Minibinder mutations against a VOC family protein from Actinomycetes

The binder covers a surface made mostly of strands and loops, where exposed aromatic and aliphatic side chains lie beside an open strand edge and a cluster of charged residues. The target is a VOC family protein from Actinomycetes, and the binder has 77 residues. All structures and outcomes here come from calculation, so better and worse refer to predicted interfaces and never to measured affinities.

Target sequence: MSLGAIVEAVIACRDVGASAAFHARAFGLDVLADDGREALLGVEGVDTGRIRLVPGADAPDPQLWDVGPRLLGMYSRDLARTTRLIDEAGGRSREIVTYPYGAASLTEAVALGADGVWWTLPQAGAGHRPSPALERDPGRLHGELHTAVIVPRDHDAALAFFTAGGGLKVLFDGEMSGPPFDRMTGMPADASLRLSFLVSADQAPARLEIMSFTGVDAADLSDRPLGLRRVVFAADDPAAMAAELERHGGERLGELLLRGPAGLEIQLTGGA

Starting binder: MVLEREDEENGIYTELRIDKTGDTYTVTITVKHGGVTFRKTETFPADDDDDDDDDIIDRAEDEYEDFLDFLSSGQFR

The two are predicted to dock like this:
């Protein structure tokens, strides 16, 4: 038994309406539902990559490397346009960088969005990972939510929780350092980061990433009442998966809801 | 140290290093290009049998090729 696809991320907001406006302006996301208290965002006609906005409590913005649920990710076809849209909507984009990546190169940016959620924004190249939003409408500037990233206190323990406990597969686990990568992240020049990519067995487009930094002064913000709060995973047997995650150290918060590494809430849902 | 192999072609530096400390092999793969460093480290159990060194070298070569292939794919981002 294993965790399946990431279906939804939940953001705790200072102001749900303001956050909805930010994400619509910055990323072109549609408001799929709005009951006056919560809003559901996504790409019309795409049933994955959803973002739910819920009320939260005010808190200072974190540094990128602070412990906690930290980033979401999305493809852009044109990062110059995307970073301009983010900045105009009230976010703060870091420098767009292009760096070598094996025999190829990647163009990427990181940005601080609403409610202290950081964003990792690769520019979609010819070989980009599958994106239902971009496939459905090749003219779109942005895909859909395709990444959630946590920064745990203990990288190996977080990795074990999601692999041995959650049944996710490790697609990549490595360290990165050096310019212009340090300029993109804002980390000290002598720092490095470790990044692990976790995917479901069926390799659903949205993936979980575990990120940790060496050479930084990180605060533990795993209990922050604002920003990325929860990831919703599909599971064939949600109750059995919840029990398994609890055996691997997850804190049970409800029937199908746990708290795991970095303070991330993990909600399980079944198929139809 | 069991093995250290370096290569540099077309501005891409690669290194495969295998160390044995006690009952543990440590395999480190480093790729540097344009100031960016990518590094992967894995550990494997070892026993006192010298034939294990040949086995770990074969395994490390496979890890090395897989890492380079992954970095060259589109799957990283």
């Amino acid at each position: 038994m294993s965790l399946g696809a990431i279906v939804e991320a939940v953001i705790a907001c200072r102001d749900v309406g303001a956050s909805a406006a930010f994400h619509a302006r910055a990323f072109g996301l549609d408001v799929l539902a709005d009951d006056g208290r919560e809003a559901l965002l996504g790409v019309e006609g795409v049933d994955t990559g959803r973002i739910r906005l819920v009320p939260g409590a005010d808190a200072p913005d974190p540094q990128l490397w602070d412990v906690g649920p930290r980033l979401l990710g999305m493809y852009s076809r044109d990062l110059a346009r995307t970073t301009r849209l983010i900045d105009e909507a009230g976010g703060r984009s870091r420098e767009i960088v292009t760096y070598p990546y094996g025999a190829a190169s990647l163009t990427e940016a990181v940005a601080l969005g609403a409610d202290g959620v950081w964003w990792t924004l690769p520019q979609a190249g010819a070989g980009h990972r599958p994106s239902p939003a971009l496939e459905r409408d090749p003219g779109r500037l942005h895909g859909e939510l395709h990444t959630a990233v946590i920064v745990p206190r203990d990288h190996d323990a977080a990795l074990a929780f999601f692999t041995a406990g959650g049944g996710l597969k490790v697609l990549f686990d490595g360290e990165m350092s050096g310019p212009p990568f340090d300029r993109m992240t804002g980390m000290p020049a002598d720092a490095s980061l470790r990044l692990s990519f976790l995917v479901s067995a069926d390799q659903a487009p949205a993936r979980l990433e575990i990120m940790s930094f060496t050479g930084v002064d990180a605060a533990d913000l795993s209990d922050r009442p604002l920003g990325l709060r929860r990831v919703v995973f599909a599971a064939d047997d949600p109750a059995a998966m919840a029990a398994e995650l609890e055996r691997h150290g997850g804190e049970r918060l409800g029937e199908l809801l746990l708290r795991g590494p970095a303070g991330l809430e993990i909600q399980l849902t079944g198929g139809a | 140290m069991v093995l250290e192999r370096e290569d540099e072609e077309n501005g891409i530096y690669t290194e495969l290093r295998i160390d044995k400390t006690g009952d543990t092999y440590t395999v480190t793969i480093t790729v540097k290009h344009g100031g960016v460093t990518f590094r992967k480290t894995e550990t494997f159990p070892a026993d006192d049998d010298d034939d294990d060194d040949d086995d770990i070298i074969d395994r490390a070569e496979d890890e090395y090729e897989d890492f380079l292939d992954f970095l060259s794919s589109g799957q990283f981002r």

At the start, the binder's fourth strand pairs with the target's strand edge, T37 with target S177 and R39 with target E175. Binder F38, F67, F70, L71 and F76 cover a hydrophobic patch that includes target Y101, F172, M176 and F197. The binder's terminal R77 forms salt bridges with target E108 and E209. Each variant is made from the best design so far and compared with it.

S72->I, in the binder's helix, is predicted to be neutral and is not kept. Serine only grazes target G102 and A103, while isoleucine rests against G102. Binder F38 gains contact with target F181, but the binder's tail loses its backbone hydrogen bonds to target R207 and its salt bridge to target E209. The gains and losses may cancel.

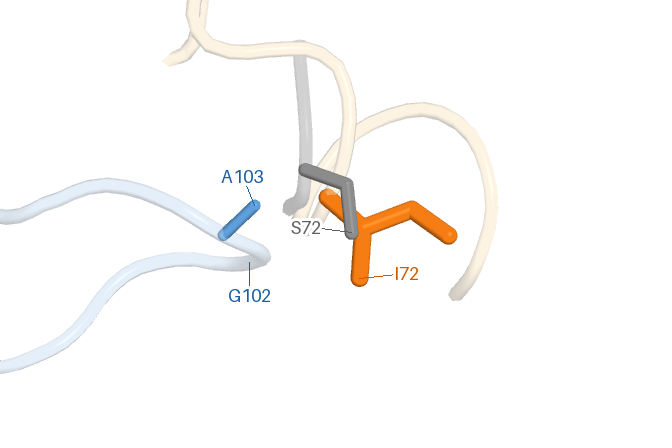
S72->I beside target G102 and A103, with the old side chain in gray, the new one in orange and target residues in blue. The close-ups each come from a single predicted structure, whose polar contacts are dashed; the text goes by what most predictions agree on, which may be fewer bonds.

F70->W, also in the helix, ranks worse and is discarded. Tryptophan lies against the same target residues as phenylalanine: L171, F172 and F197. Meanwhile binder V36 leaves target Y99, and binder Q75 loses its hydrogen bond to target R207. The larger ring finds no new partners and may crowd the interface.

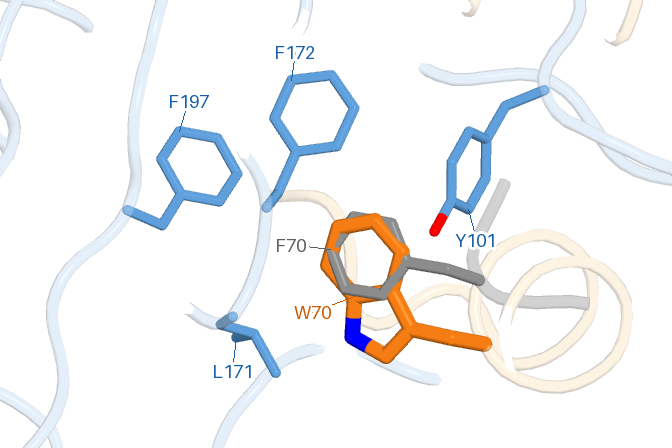
F70->W with target Y101, L171, F172 and F197.

F70->V is favored by the calculation and gives a new best design so far. Valine keeps target F172 but gives up L171 and F197. Binder R77 now reaches F197 and binder F38 reaches target F181, although some contacts disappear, including those lost with tryptophan. A small side chain at 70 may let its neighbors settle more comfortably on the patch.

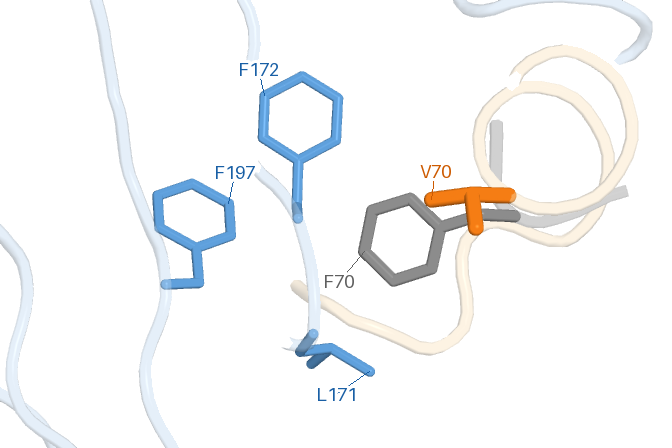
F70->V with target L171, F172 and F197.

R39->F, on the pairing strand, is predicted to be strongly deleterious and is rejected. In the best design so far, arginine makes both a backbone hydrogen bond and a salt bridge with target E175. Phenylalanine keeps the backbone bond and lies across target E175, M176 and S192. The added contact does not help, perhaps because a nonpolar ring is a poor neighbor for a carboxylate.

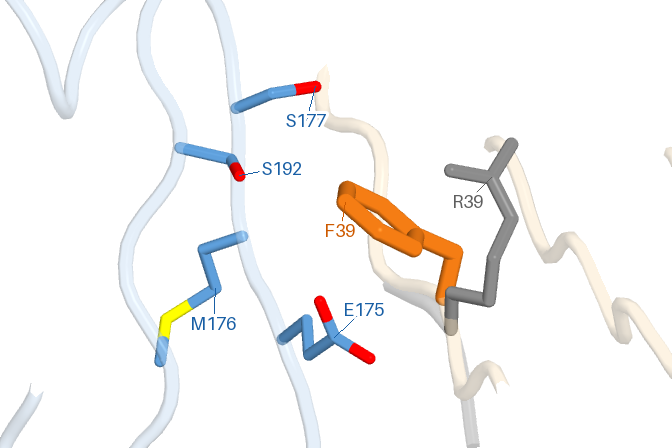
R39->F with target E175, M176, S177 and S192.

The pair R39->S and S72->D ranks worse and is not carried forward. Serine at 39 preserves the backbone bond to target E175 but loses the salt bridge. Aspartate at 72, like the serine it replaces, only skims the target loop around G102. Removing a positive charge near E175 could be the cost, but so could adding acid to an already acidic binder.

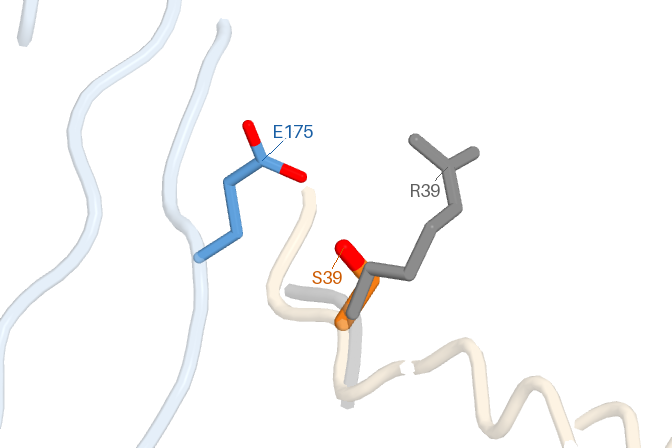
R39->S beside target E175.

The calculation disfavors G34->V, in the loop before the pairing strand, so glycine stays. Both residues make only glancing contact with target P100, and the contacts do not account for the result. Glycine can adopt backbone angles that valine tolerates poorly, which may matter in this turn.

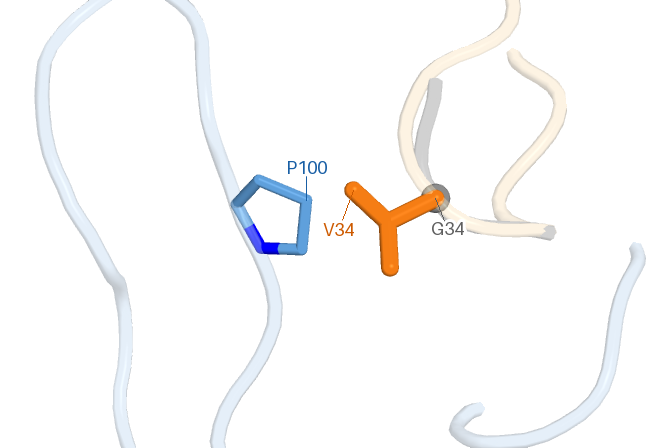
G34->V beside target P100.

T37->K with L71->V ranks far worse, and both are dropped. The backbone at binder position 37 now bonds to target E175 instead of S177, suggesting a shifted strand pairing. In the helix, valine only brushes target Y101, which leucine packs against. Binder F38 also loses target Y99, and binder R39 loses its salt bridge. Either mutation could be responsible.

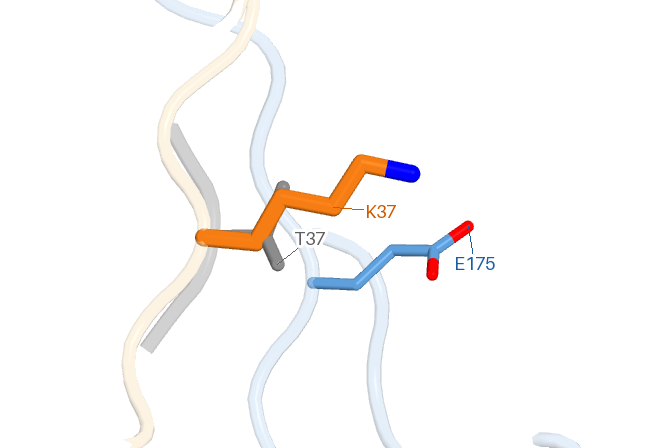
T37->K near target E175, with the old binder laid onto the new pose.

V70->T leaves the ranking about the same, and valine is retained. Valine sits against target F172, whereas threonine has only light contact with target Y101, L171 and F172. The two side chains are similar in shape, so modest size may count for more here than hydrophobic contact.

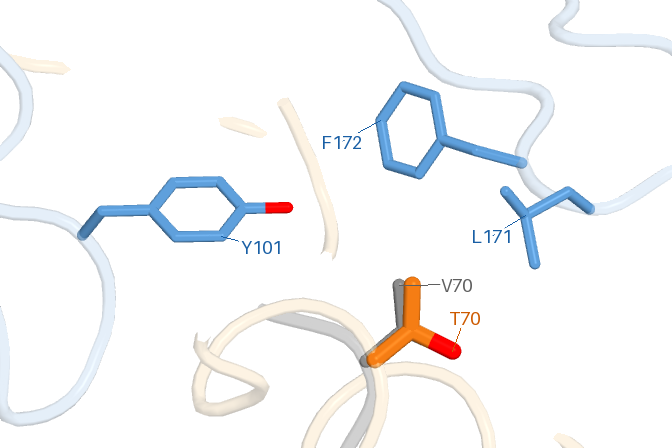
V70->T with target Y101, L171 and F172.

F38->I with R39->K is predicted to be beneficial, and both join the best design so far. Isoleucine keeps target Y101 and M176, gives up Y99 and F181, and picks up F172. Lysine holds the backbone bond to target E175 without the salt bridge, so that bridge appears dispensable. Binder L71 also gains target G102. A branched side chain suits a strand and may fit the center of the patch better, but the credit cannot be divided between the mutations.

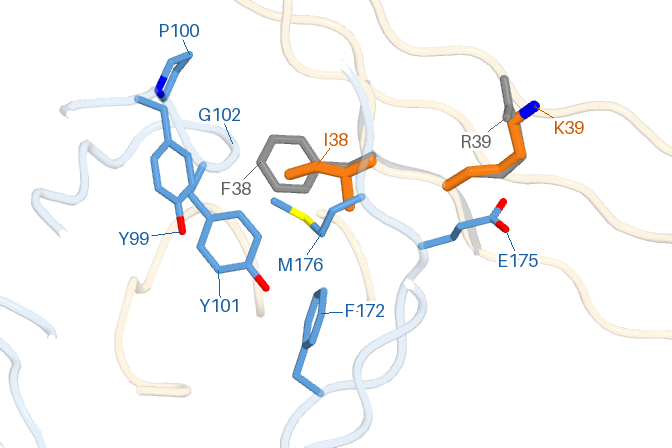
F38->I and R39->K with target Y99, P100, Y101, G102, F172, E175 and M176.

F76->Y, in the binder's tail, is neutral in the calculation and is not adopted. Tyrosine keeps target Y101, F172 and F197, loses L106 and L171, and adds a hydrogen bond from its backbone to target R207. The ring seems to do much the same job with or without a hydroxyl.

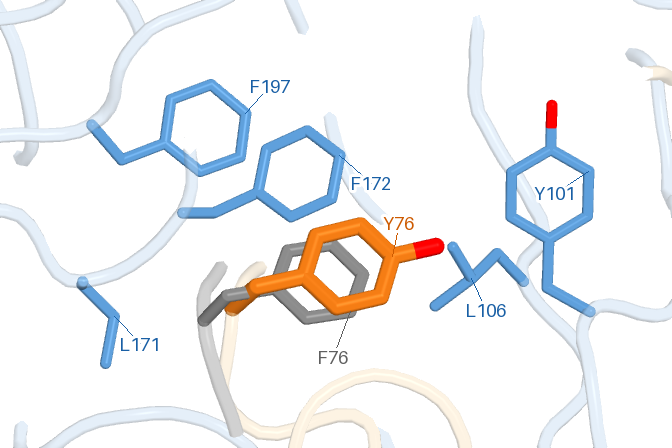
F76->Y with target Y101, L106, L171, F172 and F197.

K40->W with F76->L is strongly disfavored and is set aside. Beforehand, binder K40 hardly reaches target D173, while binder F76 is surrounded by target Y101, L106, L171, F172 and F197. The variant has no reliably modelled binding arrangement, so its contacts cannot be read. Losing the well-embedded ring is a plausible cause, though the tryptophan may contribute.

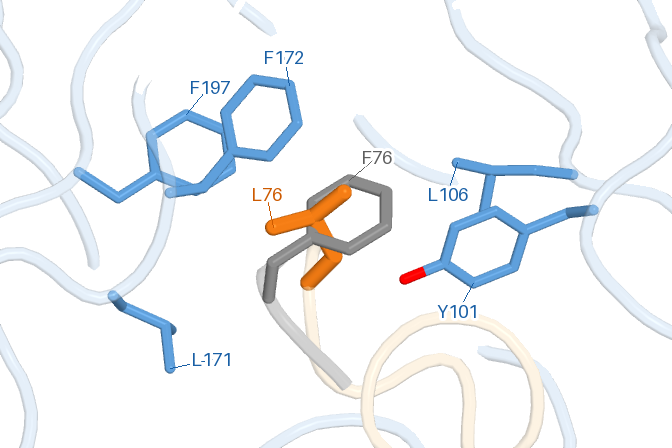
F76->L with target Y101, L106, L171, F172 and F197.

R77->Y ranks about level with the best design so far, which keeps arginine. Both residues touch target L106 and bond through their backbone to target Y75. Tyrosine trades a backbone hydrogen bond to target R207 for contact with target Y101. Arginine has no salt bridges in the current model, which may be why removing its charge matters little.

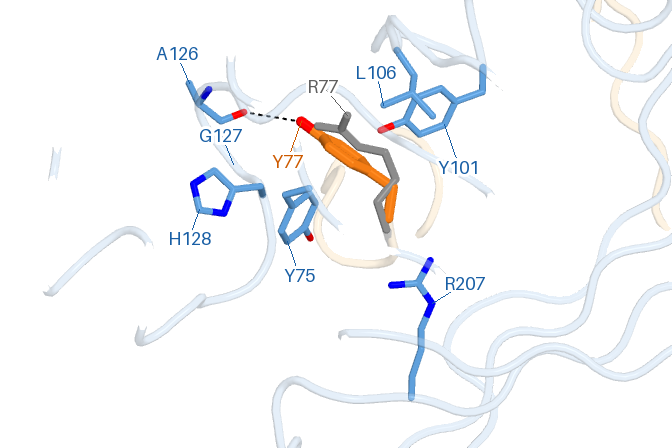
R77->Y with target Y75, Y101, L106, A126, G127, H128 and R207.

Combining K40->F with V70->F is predicted to be strongly deleterious, and neither is kept. Position 40 remains only marginally in touch with target D173. The restored ring at 70 presses on target L171 and F172, but binder L71 loses F172, binder V36 loses target P100, and binder R77 loses its bond to target R207. This fits the earlier preference for a small residue at 70, although the mutation at 40 may share the blame.

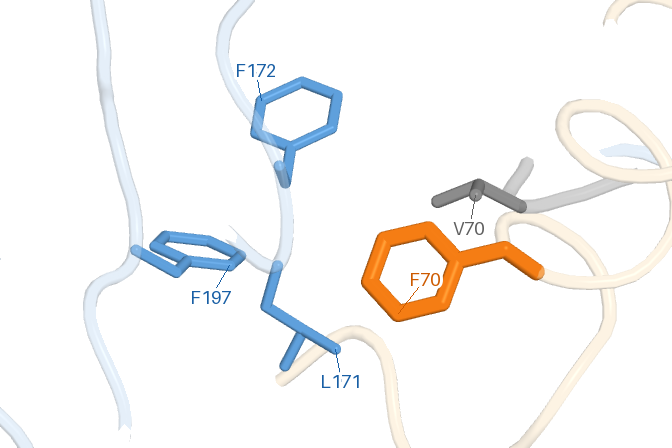
V70->F with target L171, F172 and F197.

K40->R makes no real difference to the ranking, so lysine remains. Arginine turns a faint contact with target D173 into a hydrogen bond to that residue's backbone. A bond at the rim of the interface probably gains little over bonding to water.

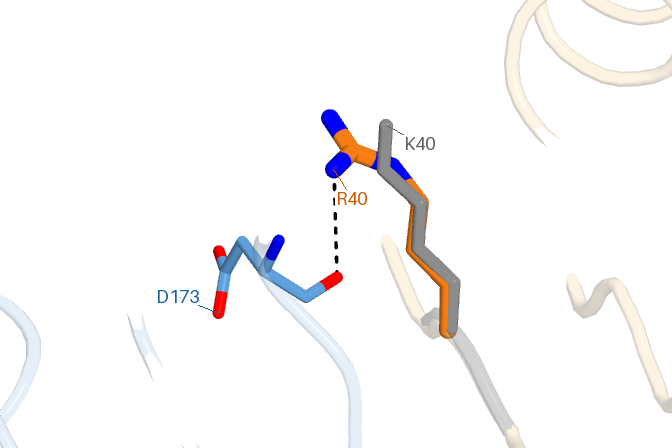
K40->R beside target D173.

G74->H, in the loop after the helix, ranks better and is carried forward. Glycine just reaches target G127, and histidine lightly touches target Y101, A104, A126, G127 and H128. The clearer changes are in its neighbors. Binder L71 gains a backbone bond with target A103, S73 a bond to target Y101, and Q75 a bond to the backbone of target H128. L71 loses target G102, and binder R77 its bond to target R207. Replacing a flexible glycine may hold the loop in a shape that suits the target.

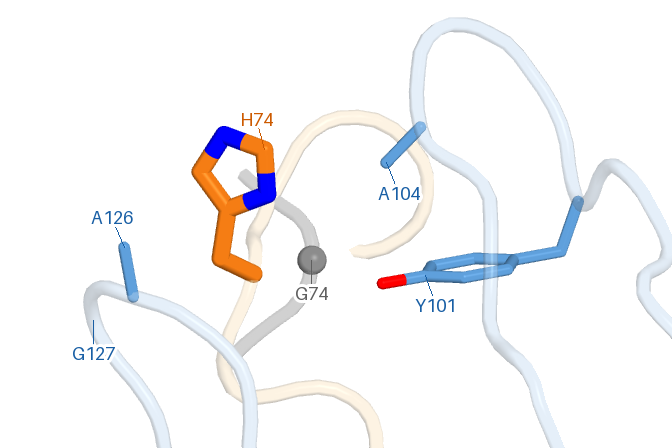
G74->H with target Y101, A104, A126 and G127.

G35->E with S73->D is disfavored, and the best design so far stands. Glutamate in the loop at 35 lies against target P179 and P180, where glycine has little contact. Aspartate at 73 loses the backbone hydrogen bond to target Y101 and finds no stable partner. Binder L71 also loses its bond with target A103, and binder V36 moves from target P100 to Y99 and P180. The binder seems to shift at the expense of its loop bonds, though neither mutation is isolated.

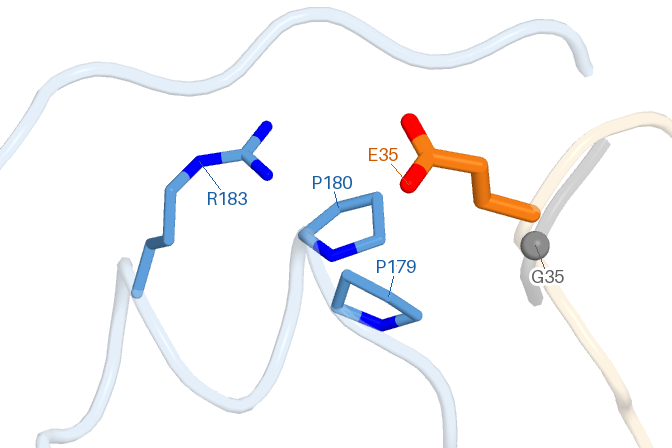
G35->E with target P179, P180 and R183.

L71->F with R77->Y ranks far worse and is discarded. Phenylalanine at 71 touches target Y101 and G102 but loses F172 and the backbone bonds with A103 and A104. Binder R77 now has salt bridges to target E108 and E209, a hydrogen bond to T120, and contact with P122 and F197, all of which tyrosine forfeits. R77->Y alone is neutral earlier, which casts suspicion on L71->F, but arginine has more to lose in this background.

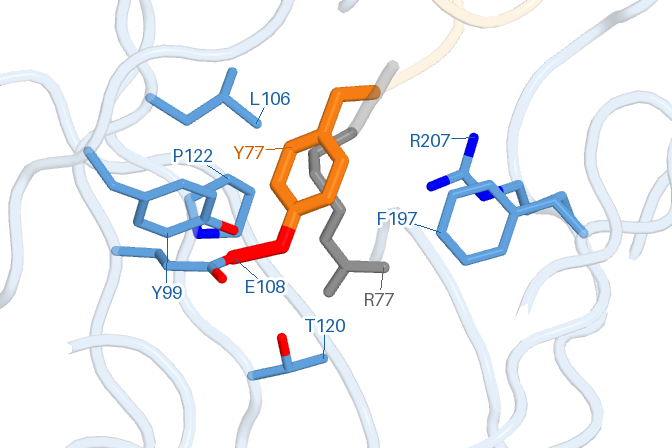
R77->Y with target Y99, L106, E108, T120, P122, F197 and R207.

The best design overall carries F38->I, R39->K, V70 from F70->V, and G74->H. It ranks far better than the start, and its interface is predicted with confidence.

Final binder: MVLEREDEENGIYTELRIDKTGDTYTVTITVKHGGVTIKKTETFPADDDDDDDDDIIDRAEDEYEDFLDVLSSHQFR

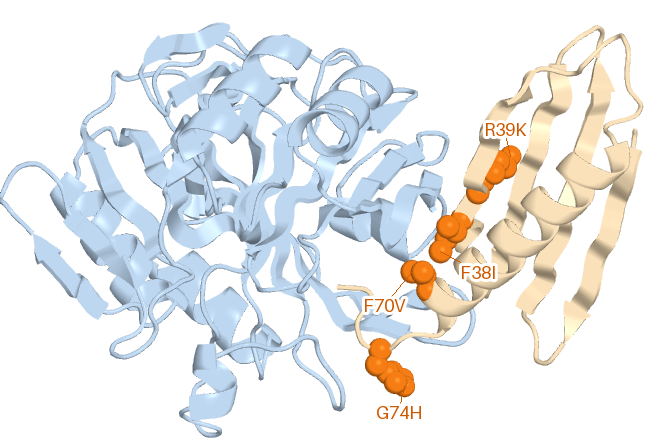
The whole final complex, with the target in pale blue, the binder in pale orange and side chains that differ from the start as orange spheres.

Against this target, the predictions favor a binder that pairs its backbone at 37 and 39 with target S177 and E175 and covers the patch around target Y101, F172, M176 and F197. The preferred set for that patch is isoleucine at 38, leucine at 71 and an aromatic ring at 76, with phenylalanine retained at 67 and a small residue such as valine or threonine at 70. Positively charged side chains do best among those tried at 39 and 40. Histidine is favored over glycine at 74, apparently because it helps the surrounding residues hydrogen bond to the target's loops. Arginine at 77 can reach target E108 and E209, although tyrosine is tolerated in one background.

The predictions argue against large rings at 70, phenylalanine at 39 and valine in place of glycine at 34. Changing L71, putting leucine at 76, adding rings at 40 and adding acidic residues at 35, 72 or 73 also fare poorly, but only paired mutations support those warnings. Throughout, the calculation appears to reward a good overall fit more than extra contact by any one side chain.